Biochemist: Which surface does this antibody Fv cover on its target, a DZANK-type domain-containing protein from Bacillales?

The target sequence is: MADKDELQTCVRCKYVAVKEDKYCIRCGAPLKNRCTKEKSLMHKGCYKVNKADAKFCADCGTETTFNQLGLI

The starting design is: VH: QVQLQQSGPELVKPGVSVKISCKASGYTFTLYVIYWVKQRPGQGLEWIGWIVVHAGVTKYNEKFKGKATLTADTSSSTASMQLSSLTSEDSAVYFCARPGIEGVWYWGQGTSVTVSS VL: DIVLTQSPASLAVSLGQRATISCRASESLILRGNIELNWYQQKPGQPPKLLIYRVSNLASGIPARFSGSGSRTDFTLTINPVEADDVATYYCQQLQYSSLTFGSGTKLEIK

Folding the sequences together gives this model.
């Protein structure tokens, strides 16, 4: 299996961004569908990157960033 | 429809600061980035920076770091740019803009800033 | 930073003729086959208006006499035929590599 460049595509506007980008420079949408569970005194945060179409995190069930922003 | 309404013209003295506002309507303010662009009289367009409204994250053209500060107030759907330590080089029209998904960009009407001694 | 150099700085063209405006990038704008190079028209006292996005795609409502071409570092906006309404300044713009820069601009006049 040949390795391929780490690129990401904006789910909203389809801009092709480099792997280091956190936000789409064309439209401002987040580029990774992270779990939104934040760190607190009682809990570690979860920041798992989920599949682009996931509404809820596969690890903890918390809403994903894309779902929270209405992108999916 | 999508509108970006900018604050009115400013006539200011060197050394002070000015704040330009950009009030958004006709779309969900938190879903999009706001860009700021400078244009000196008879000159081209210069990118200043952008703000990702929902995250409060900014990125600046290196030329404008220390000169421009971008903020957003989601409760009033208003993006703002503060320009500090003004000089005659800061005399320009300043635009806010919101990118579109289909290649369309929505621009504010521009805010003229004149720095005179 | 990616520098976009336009030529010529100003251009006078007769009505009905072809105008050709060049934009050269200081480095390649290709990222896995994608090129984020756009063209804008600006008339005095107005904000810029998008004409062409991603090199050659016509923006909504823009007449077909505007076209764009190019790749890598060399890009062209063509207006054919030129009409009186086309008197304006034209800018290229790039959105690659987490940066946004504009070209230096080309003023188009009717001869």
């Amino acid at each position: 299996m040949a390795d391929k460049d780490e690129l990401q595509t904006c789910v909203r506007c389809k801009y092709v961004a480099v792997k280091e980008d956190k936000y789409c420079i064309r439209c401002g949408a987040p580029l990774k569908n992270r779990c939104t569970k934040e760190k607190s005194l009682m809990h570690k945060g979860c920041y798992k990157v989920n599949k682009a179409d996931a509404k809820f995190c596969a690890d903890c069930g918390t809403e994903t960033t894309f779902n929270q922003l209405g992108l999916i | 429809q999508v509108q970006l309404q900018q604050s009115g013209p400013e006539l200011v003295k060197p050394g002070v600061s000015v704040k330009i506002s950009c009030k958004a309507s006709g779309y969900t303010f938190t879903l999009y980035v706001i860009y700021w662009v400078k244009q000196r009289p008879g000159q081209g367009l210069e990118w200043i920076g952008w703000i990702v409204v929902h995250a409060g994250v900014t990125k600046y053209n290196e030329k404008f770091k220390g000169k421009a500060t971008l903020t957003a107030d989601t409760s009033s759907s208003t993006a703002s740019m503060q320009l500090s330590s003004l000089t005659s080089e800061d005399s320009a029209v300043y635009f806010c803009a919101r990118p579109g998904i289909e290649g369309v960009w929505y621009w504010g009407q521009g805010t003229s800033v004149t720095v005179s001694s | 930073d990616i520098v976009l150099t336009q030529s010529p700085a100003s251009l006078a063209v007769s009505l009905g003729q072809r105008a050709t405006i060049s934009c050269r990038a200081s480095e390649s704008l290709i990222l896995r086959g994608n090129i984020e190079l756009n063209w804008y028209q600006q008339k005095p006292g107005q904000p810029p208006k998008l004409l062409i996005y991603r090199v050659s795609n016509l923006a909504s409502g823009i007449p077909a006499r505007f076209s764009g071409s190019g790749s890598r570092t060399d890009f062209t906006l063509t207006i054919n035929p030129v009409e009186a309404d086309d008197v304006a300044t034209y800018y290229c713009q790039q959105l690659q590599y987490s940066s946004l820069t504009f070209g230096s601009g080309t003023k188009l006049e009717i001869k």

Structural biologist: It covers mostly loops, with some strand and a little helix. The heavy chain lies over target R12, C13 and the loop from Y23 to G28, reaching helical L69. The light chain meets target L7, Y15, V16 and D21, and both chains approach target R26. Numbering runs sequentially along each chain, not by an antibody scheme. All the structures and binding effects we discuss are computed predictions, and none is measured.

Biochemist: The first trial is heavy H54->M, in CDR-H2. What happens?

Structural biologist: Predicted binding stays about the same. Histidine rests against target Y23 and L69, while the flexible, nonpolar methionine keeps L69 and exchanges Y23 for P30. Light Y97 also picks up target V18. This looks like an even trade, and the starting sequence remains our working design.

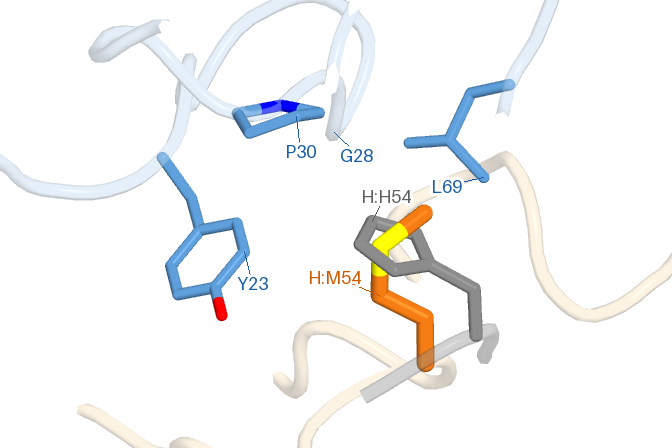
Heavy H54->M is shown with the old side chain in gray, the new one in orange, and target Y23, G28, P30 and L69 in blue. Dashes in these pictures mark polar contacts in a single prediction; the discussion ignores those that don't recur across predictions.

Biochemist: What about heavy I101->Q, in CDR-H3?

Structural biologist: It makes little difference to predicted binding. Isoleucine packs against target R12 and C13, whereas the polar glutamine only grazes R12. That packing apparently contributes little. The working design keeps isoleucine.

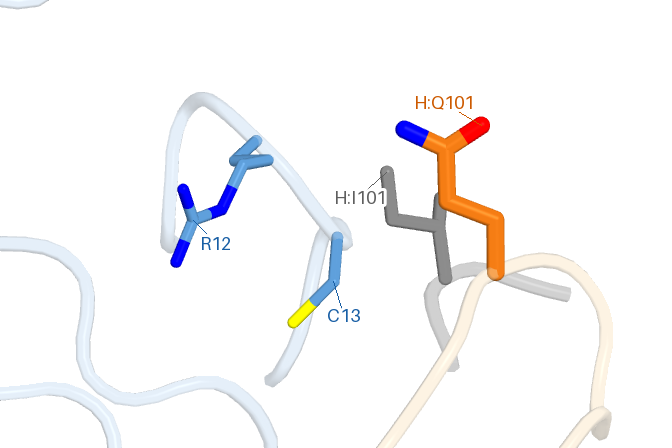
Heavy I101->Q is shown beside target R12 and C13.

Biochemist: How does light N34->V, in CDR-L1, fare?

Structural biologist: It is predicted to diminish binding. Asparagine lies against target V16, which might seem a good partner for valine, but the variant has no reliable placement on the target. Perhaps the light loop needs asparagine's polarity or backbone preferences, which a beta-branched residue lacks. Asparagine stays.

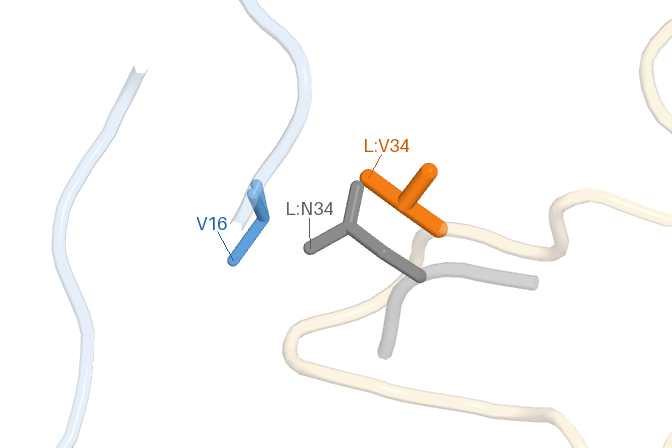
Light N34->V is shown next to target V16.

Biochemist: And light E36->L/S98->T, in CDR-L1 and CDR-L3?

Structural biologist: The pair is predicted to diminish binding sharply and is not kept. In the working design, light E36 lies against target Y15 and forms a salt bridge with target R26, while light S98 hydrogen-bonds to target D21. The variant's contacts are too uncertain to describe. Leucine cannot pair with arginine's charge, a plausible cause, though the threonine may contribute.

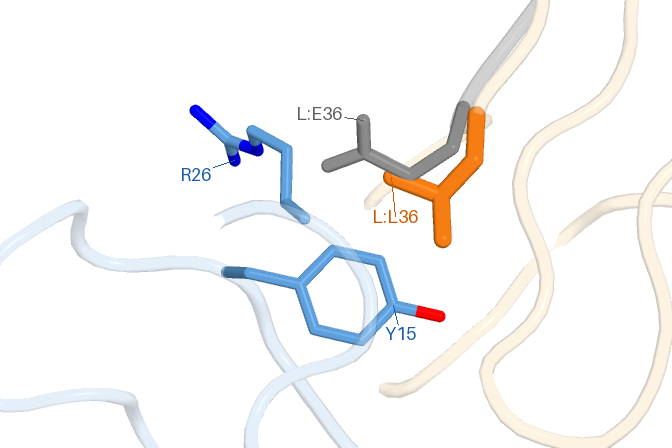
Light E36->L is shown with target Y15 and R26, with the variant laid onto the earlier design's pose.

Biochemist: What does light R32->S/E36->D do, with both changes in CDR-L1?

Structural biologist: It greatly diminishes predicted binding, so neither change carries forward. Light R32 normally leans on target L7, and no dependable arrangement emerges for the variant. Aspartate keeps the negative charge but is one carbon shorter, so it may reach target R26 poorly. The small serine could also forfeit the packing on L7, and this trial cannot separate the two.

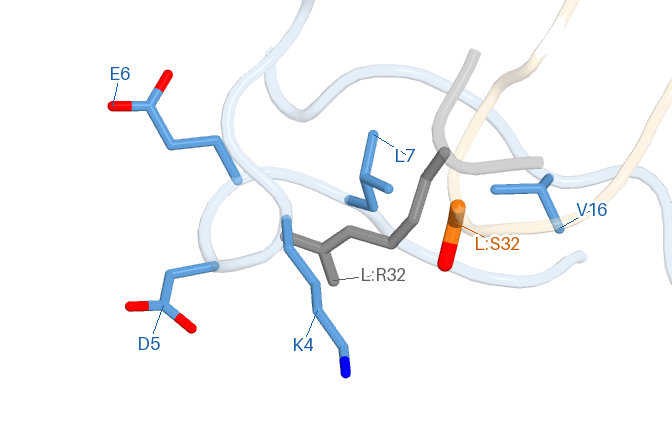
Light R32->S is shown with target K4, D5, E6, L7 and V16.

Biochemist: What follows from light L95->A, in CDR-L3?

Structural biologist: Binding is predicted to diminish steeply. Leucine's backbone hydrogen-bonds to target Y15, and its side chain packs against target R26. Where the variant sits is unclear. Alanine could still make a backbone bond, so I suspect the missing nonpolar bulk. Leucine is retained.

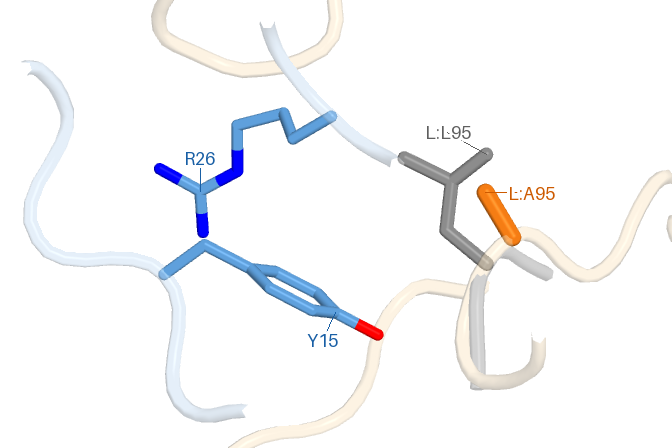
Light L95->A is shown near target Y15 and R26.

Biochemist: How about heavy T30->I, in CDR-H1?

Structural biologist: That is predicted to boost binding, and it enters the working design. Threonine has no consistent target contact, while isoleucine just brushes target L69. Heavy H54 also gains a hydrogen bond to the backbone of target G28. A nonpolar side chain suits a neighboring leucine, but so faint a contact is a thin explanation, and a small shift in the loops may matter more.

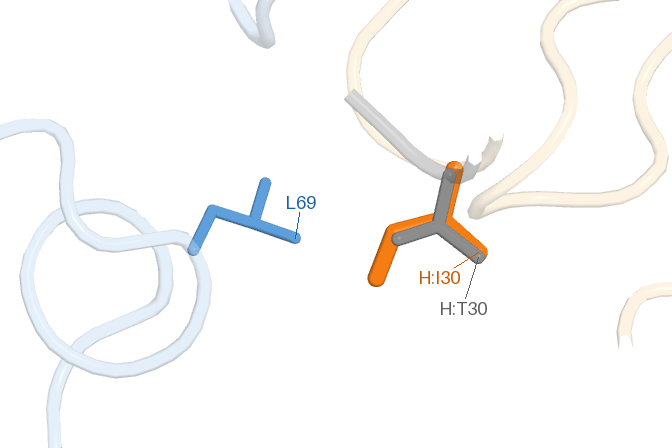
Heavy T30->I is shown beside target L69.

Biochemist: What is the result for light N34->I/L95->Y?

Structural biologist: Predicted binding is greatly diminished, and the working design stands. Light N34 contacts target V16, and light L95 now sits against target I25 and R26, but the variant cannot be placed with confidence. Tyrosine may crowd that space, while isoleucine repeats the beta-branching of the earlier valine at light 34. Either or both could be responsible.

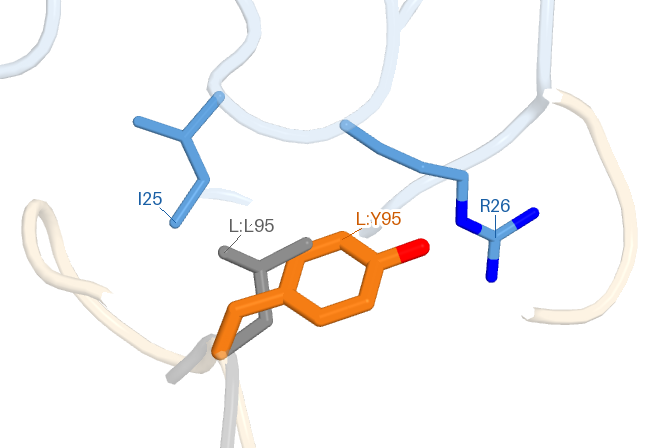
Light L95->Y is shown with target I25 and R26.

Biochemist: And heavy Y32->H/G100->D, in CDR-H1 and CDR-H3?

Structural biologist: Together they are predicted to boost binding, and both join heavy I30 in the working design. Tyrosine packs against target R12, whereas histidine makes a backbone-to-backbone hydrogen bond with target C27. Heavy V33 gives up its own such bond and moves its packing from target C27 and G28 to I25. Heavy L31 gains contact with target A29, and heavy I101 adds a backbone hydrogen bond to target R26.

Heavy 100 only skims target R26 as either glycine or aspartate, so there is no new salt bridge to credit. The heavy loops seem to settle differently against the target, and I cannot assign that to one change.

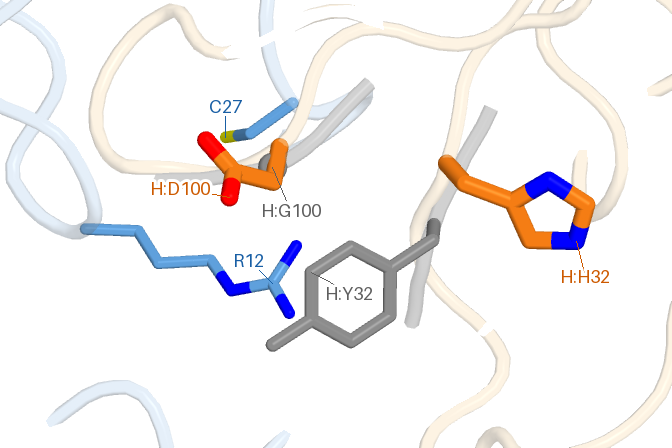
Heavy Y32->H/G100->D is shown with target R12 and C27.

Biochemist: Where does heavy V52->I/I101->P, in CDR-H2 and CDR-H3, leave things?

Structural biologist: Predicted binding is about level, so the pair is set aside. Heavy 52 contacts target Y23 and G28 with either side chain. Proline keeps the backbone bond to target R26 but packs against C27 in place of R12 and C13. Heavy H54 gains a bond to the target G28 backbone and contacts with P30 and L69, while heavy L31 loses target A29. These rearrangements appear to balance out.

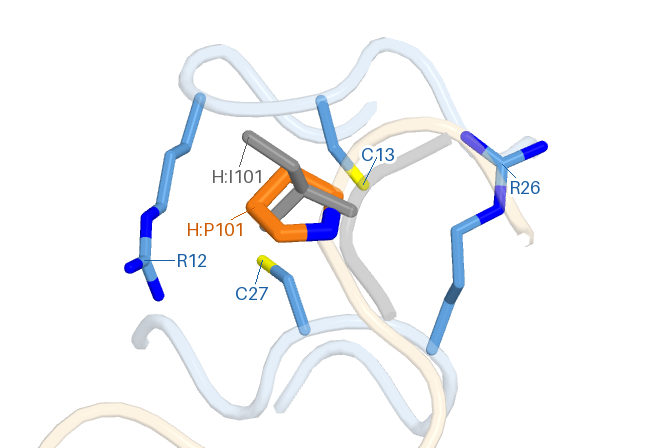
Heavy I101->P is shown among target R12, C13, R26 and C27.

Biochemist: What about heavy I101->N/light R54->K?

Structural biologist: No real shift in binding is predicted, and neither is adopted. Asparagine retains target C13 and the backbone bond to R26 but loses R12, again suggesting that heavy 101 is permissive. At light 54, in CDR-L2, lysine leaves a positive charge near target R26 just as arginine does, so any repulsion presumably persists.

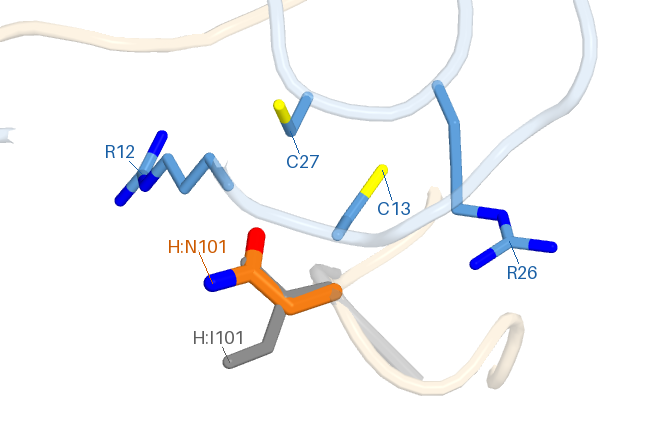
Heavy I101->N is shown with target R12, C13, R26 and C27.

Biochemist: How does heavy D100->M/light E36->I come out?

Structural biologist: It is predicted to diminish binding severely, and the working design is unchanged. Heavy D100 has only a glancing contact with target R26, whereas light E36 forms the salt bridge to it and touches Y15. The variant yields no trustworthy pose. Both changes remove a negative charge near that arginine. I suspect the glutamate more, though it is not isolated here.

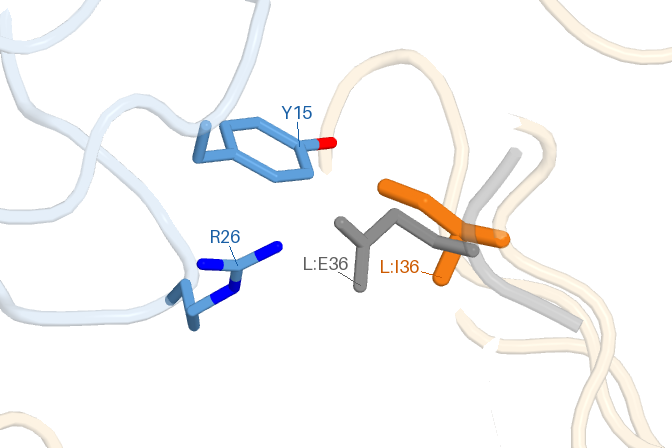
Light E36->I is shown near target Y15 and R26, with the variant superimposed on the earlier design's pose.

Biochemist: And light S98->N?

Structural biologist: Binding is expected to hold steady. Asparagine hydrogen-bonds to target D21 as serine does, so either small donor seems adequate. Light L31 loses its contact with target L7 at no evident cost. Serine stays in the working design.

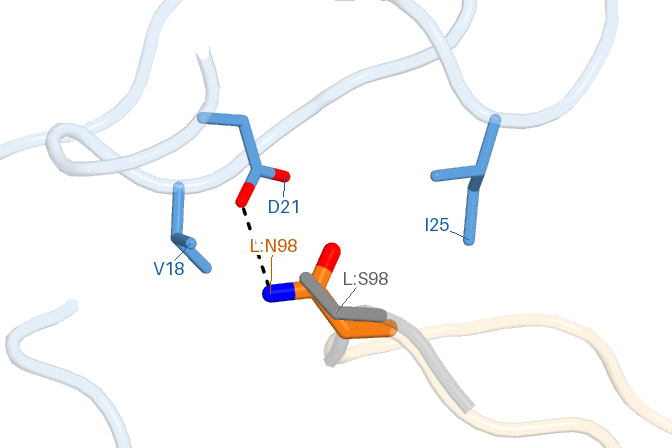
Light S98->N is shown beside target V18, D21 and I25.

Biochemist: What happens with light E36->I/L95->F?

Structural biologist: This pair strongly diminishes predicted binding and is dropped. Isoleucine still lies against target Y15, but the salt bridge to R26 is gone. Phenylalanine preserves leucine's backbone bond to target Y15 and its packing on I25, and adds R26. Heavy H54 gains target L69 and a bond to the G28 backbone, while heavy L31 loses target A29. The added contacts apparently cannot replace the charge pair, although the aromatic ring may carry a cost of its own.

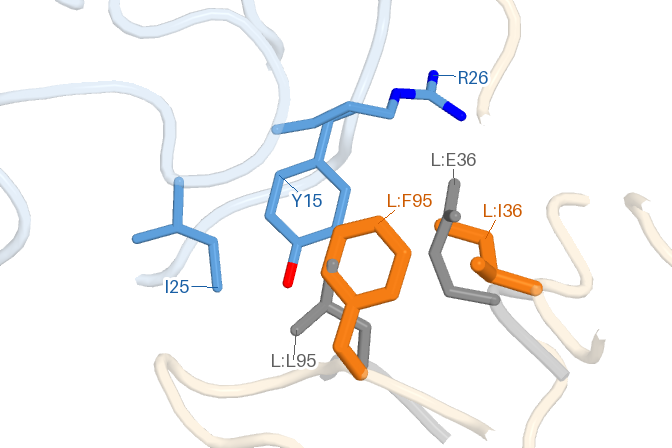
Light E36->I/L95->F is shown with target Y15, I25 and R26.

Biochemist: What does heavy F29->S, in CDR-H1, do?

Structural biologist: The prediction is a boost in binding, and serine joins the working design. Phenylalanine hardly reaches target R12, while serine forms a hydrogen bond with it. A small hydroxyl group can offer arginine a polar partner that the ring cannot, which probably explains the gain.

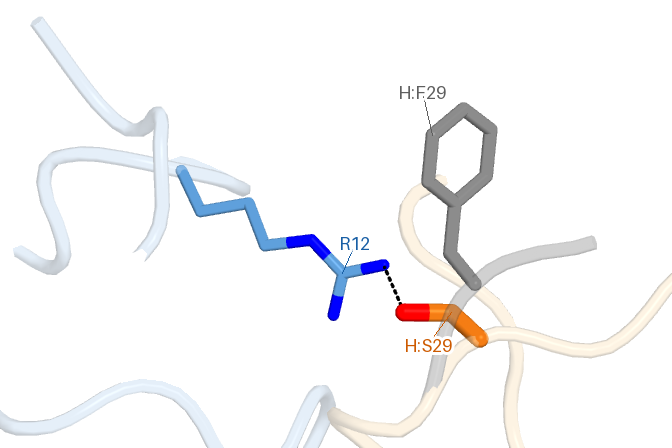
Heavy F29->S is shown next to target R12.

Biochemist: How about heavy I30->K/light L95->I?

Structural biologist: Predicted binding is essentially unchanged, so the working design stays as it is. Lysine loses the faint touch on target L69, which cautions against treating that contact as essential. At light 95, isoleucine keeps the backbone bond and packing with target Y15 and trades I25 for R26. An aliphatic side chain of the same size seems acceptable, though the two changes could offset each other.

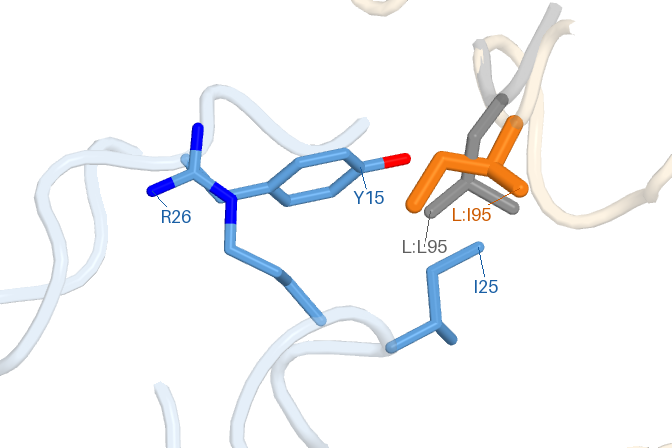
Light L95->I is shown with target Y15, I25 and R26.

Biochemist: Which design ranks highest overall?

Structural biologist: The one carrying heavy F29->S/T30->I/Y32->H/G100->D, with the light chain unchanged. Together these changes are predicted to boost binding greatly over the start, and confidence in the modelled interface is moderate.

Its sequence is: VH: QVQLQQSGPELVKPGVSVKISCKASGYTSILHVIYWVKQRPGQGLEWIGWIVVHAGVTKYNEKFKGKATLTADTSSSTASMQLSSLTSEDSAVYFCARPDIEGVWYWGQGTSVTVSS VL: DIVLTQSPASLAVSLGQRATISCRASESLILRGNIELNWYQQKPGQPPKLLIYRVSNLASGIPARFSGSGSRTDFTLTINPVEADDVATYYCQQLQYSSLTFGSGTKLEIK

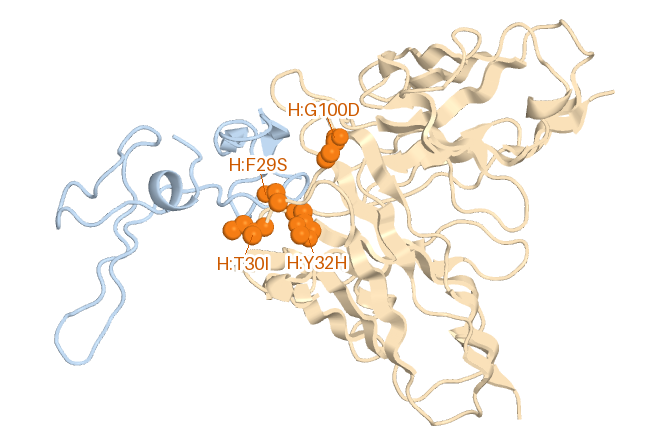
The whole final complex is shown with the target in pale blue, the binder in pale orange, and the side chains that differ from the start as orange spheres.

Biochemist: So what does this target want from a binder?

Structural biologist: Around target Y15, I25 and R26, the predictions favor glutamate at light 36 for the salt bridge and a leucine-sized aliphatic residue at light 95. Every replacement of that glutamate, even aspartate, accompanies a large predicted loss, though always alongside another change. They also favor asparagine at light 34 and a hydrogen-bond donor at light 98, facing target D21.

On the heavy chain, they favor serine at 29 for target R12, isoleucine at 30 for less clear reasons, and histidine at 32 together with aspartate at 100. Heavy V33, Y35 and W50 meet target I25, and heavy V52, A55 and V57 cover target Y23, though most of these are never varied. Heavy 54 and 101 appear tolerant. The predictions argue against removing or shortening the acid at light 36, beta-branching at light 34 and alanine at light 95, and less certainly against an aromatic ring at light 95.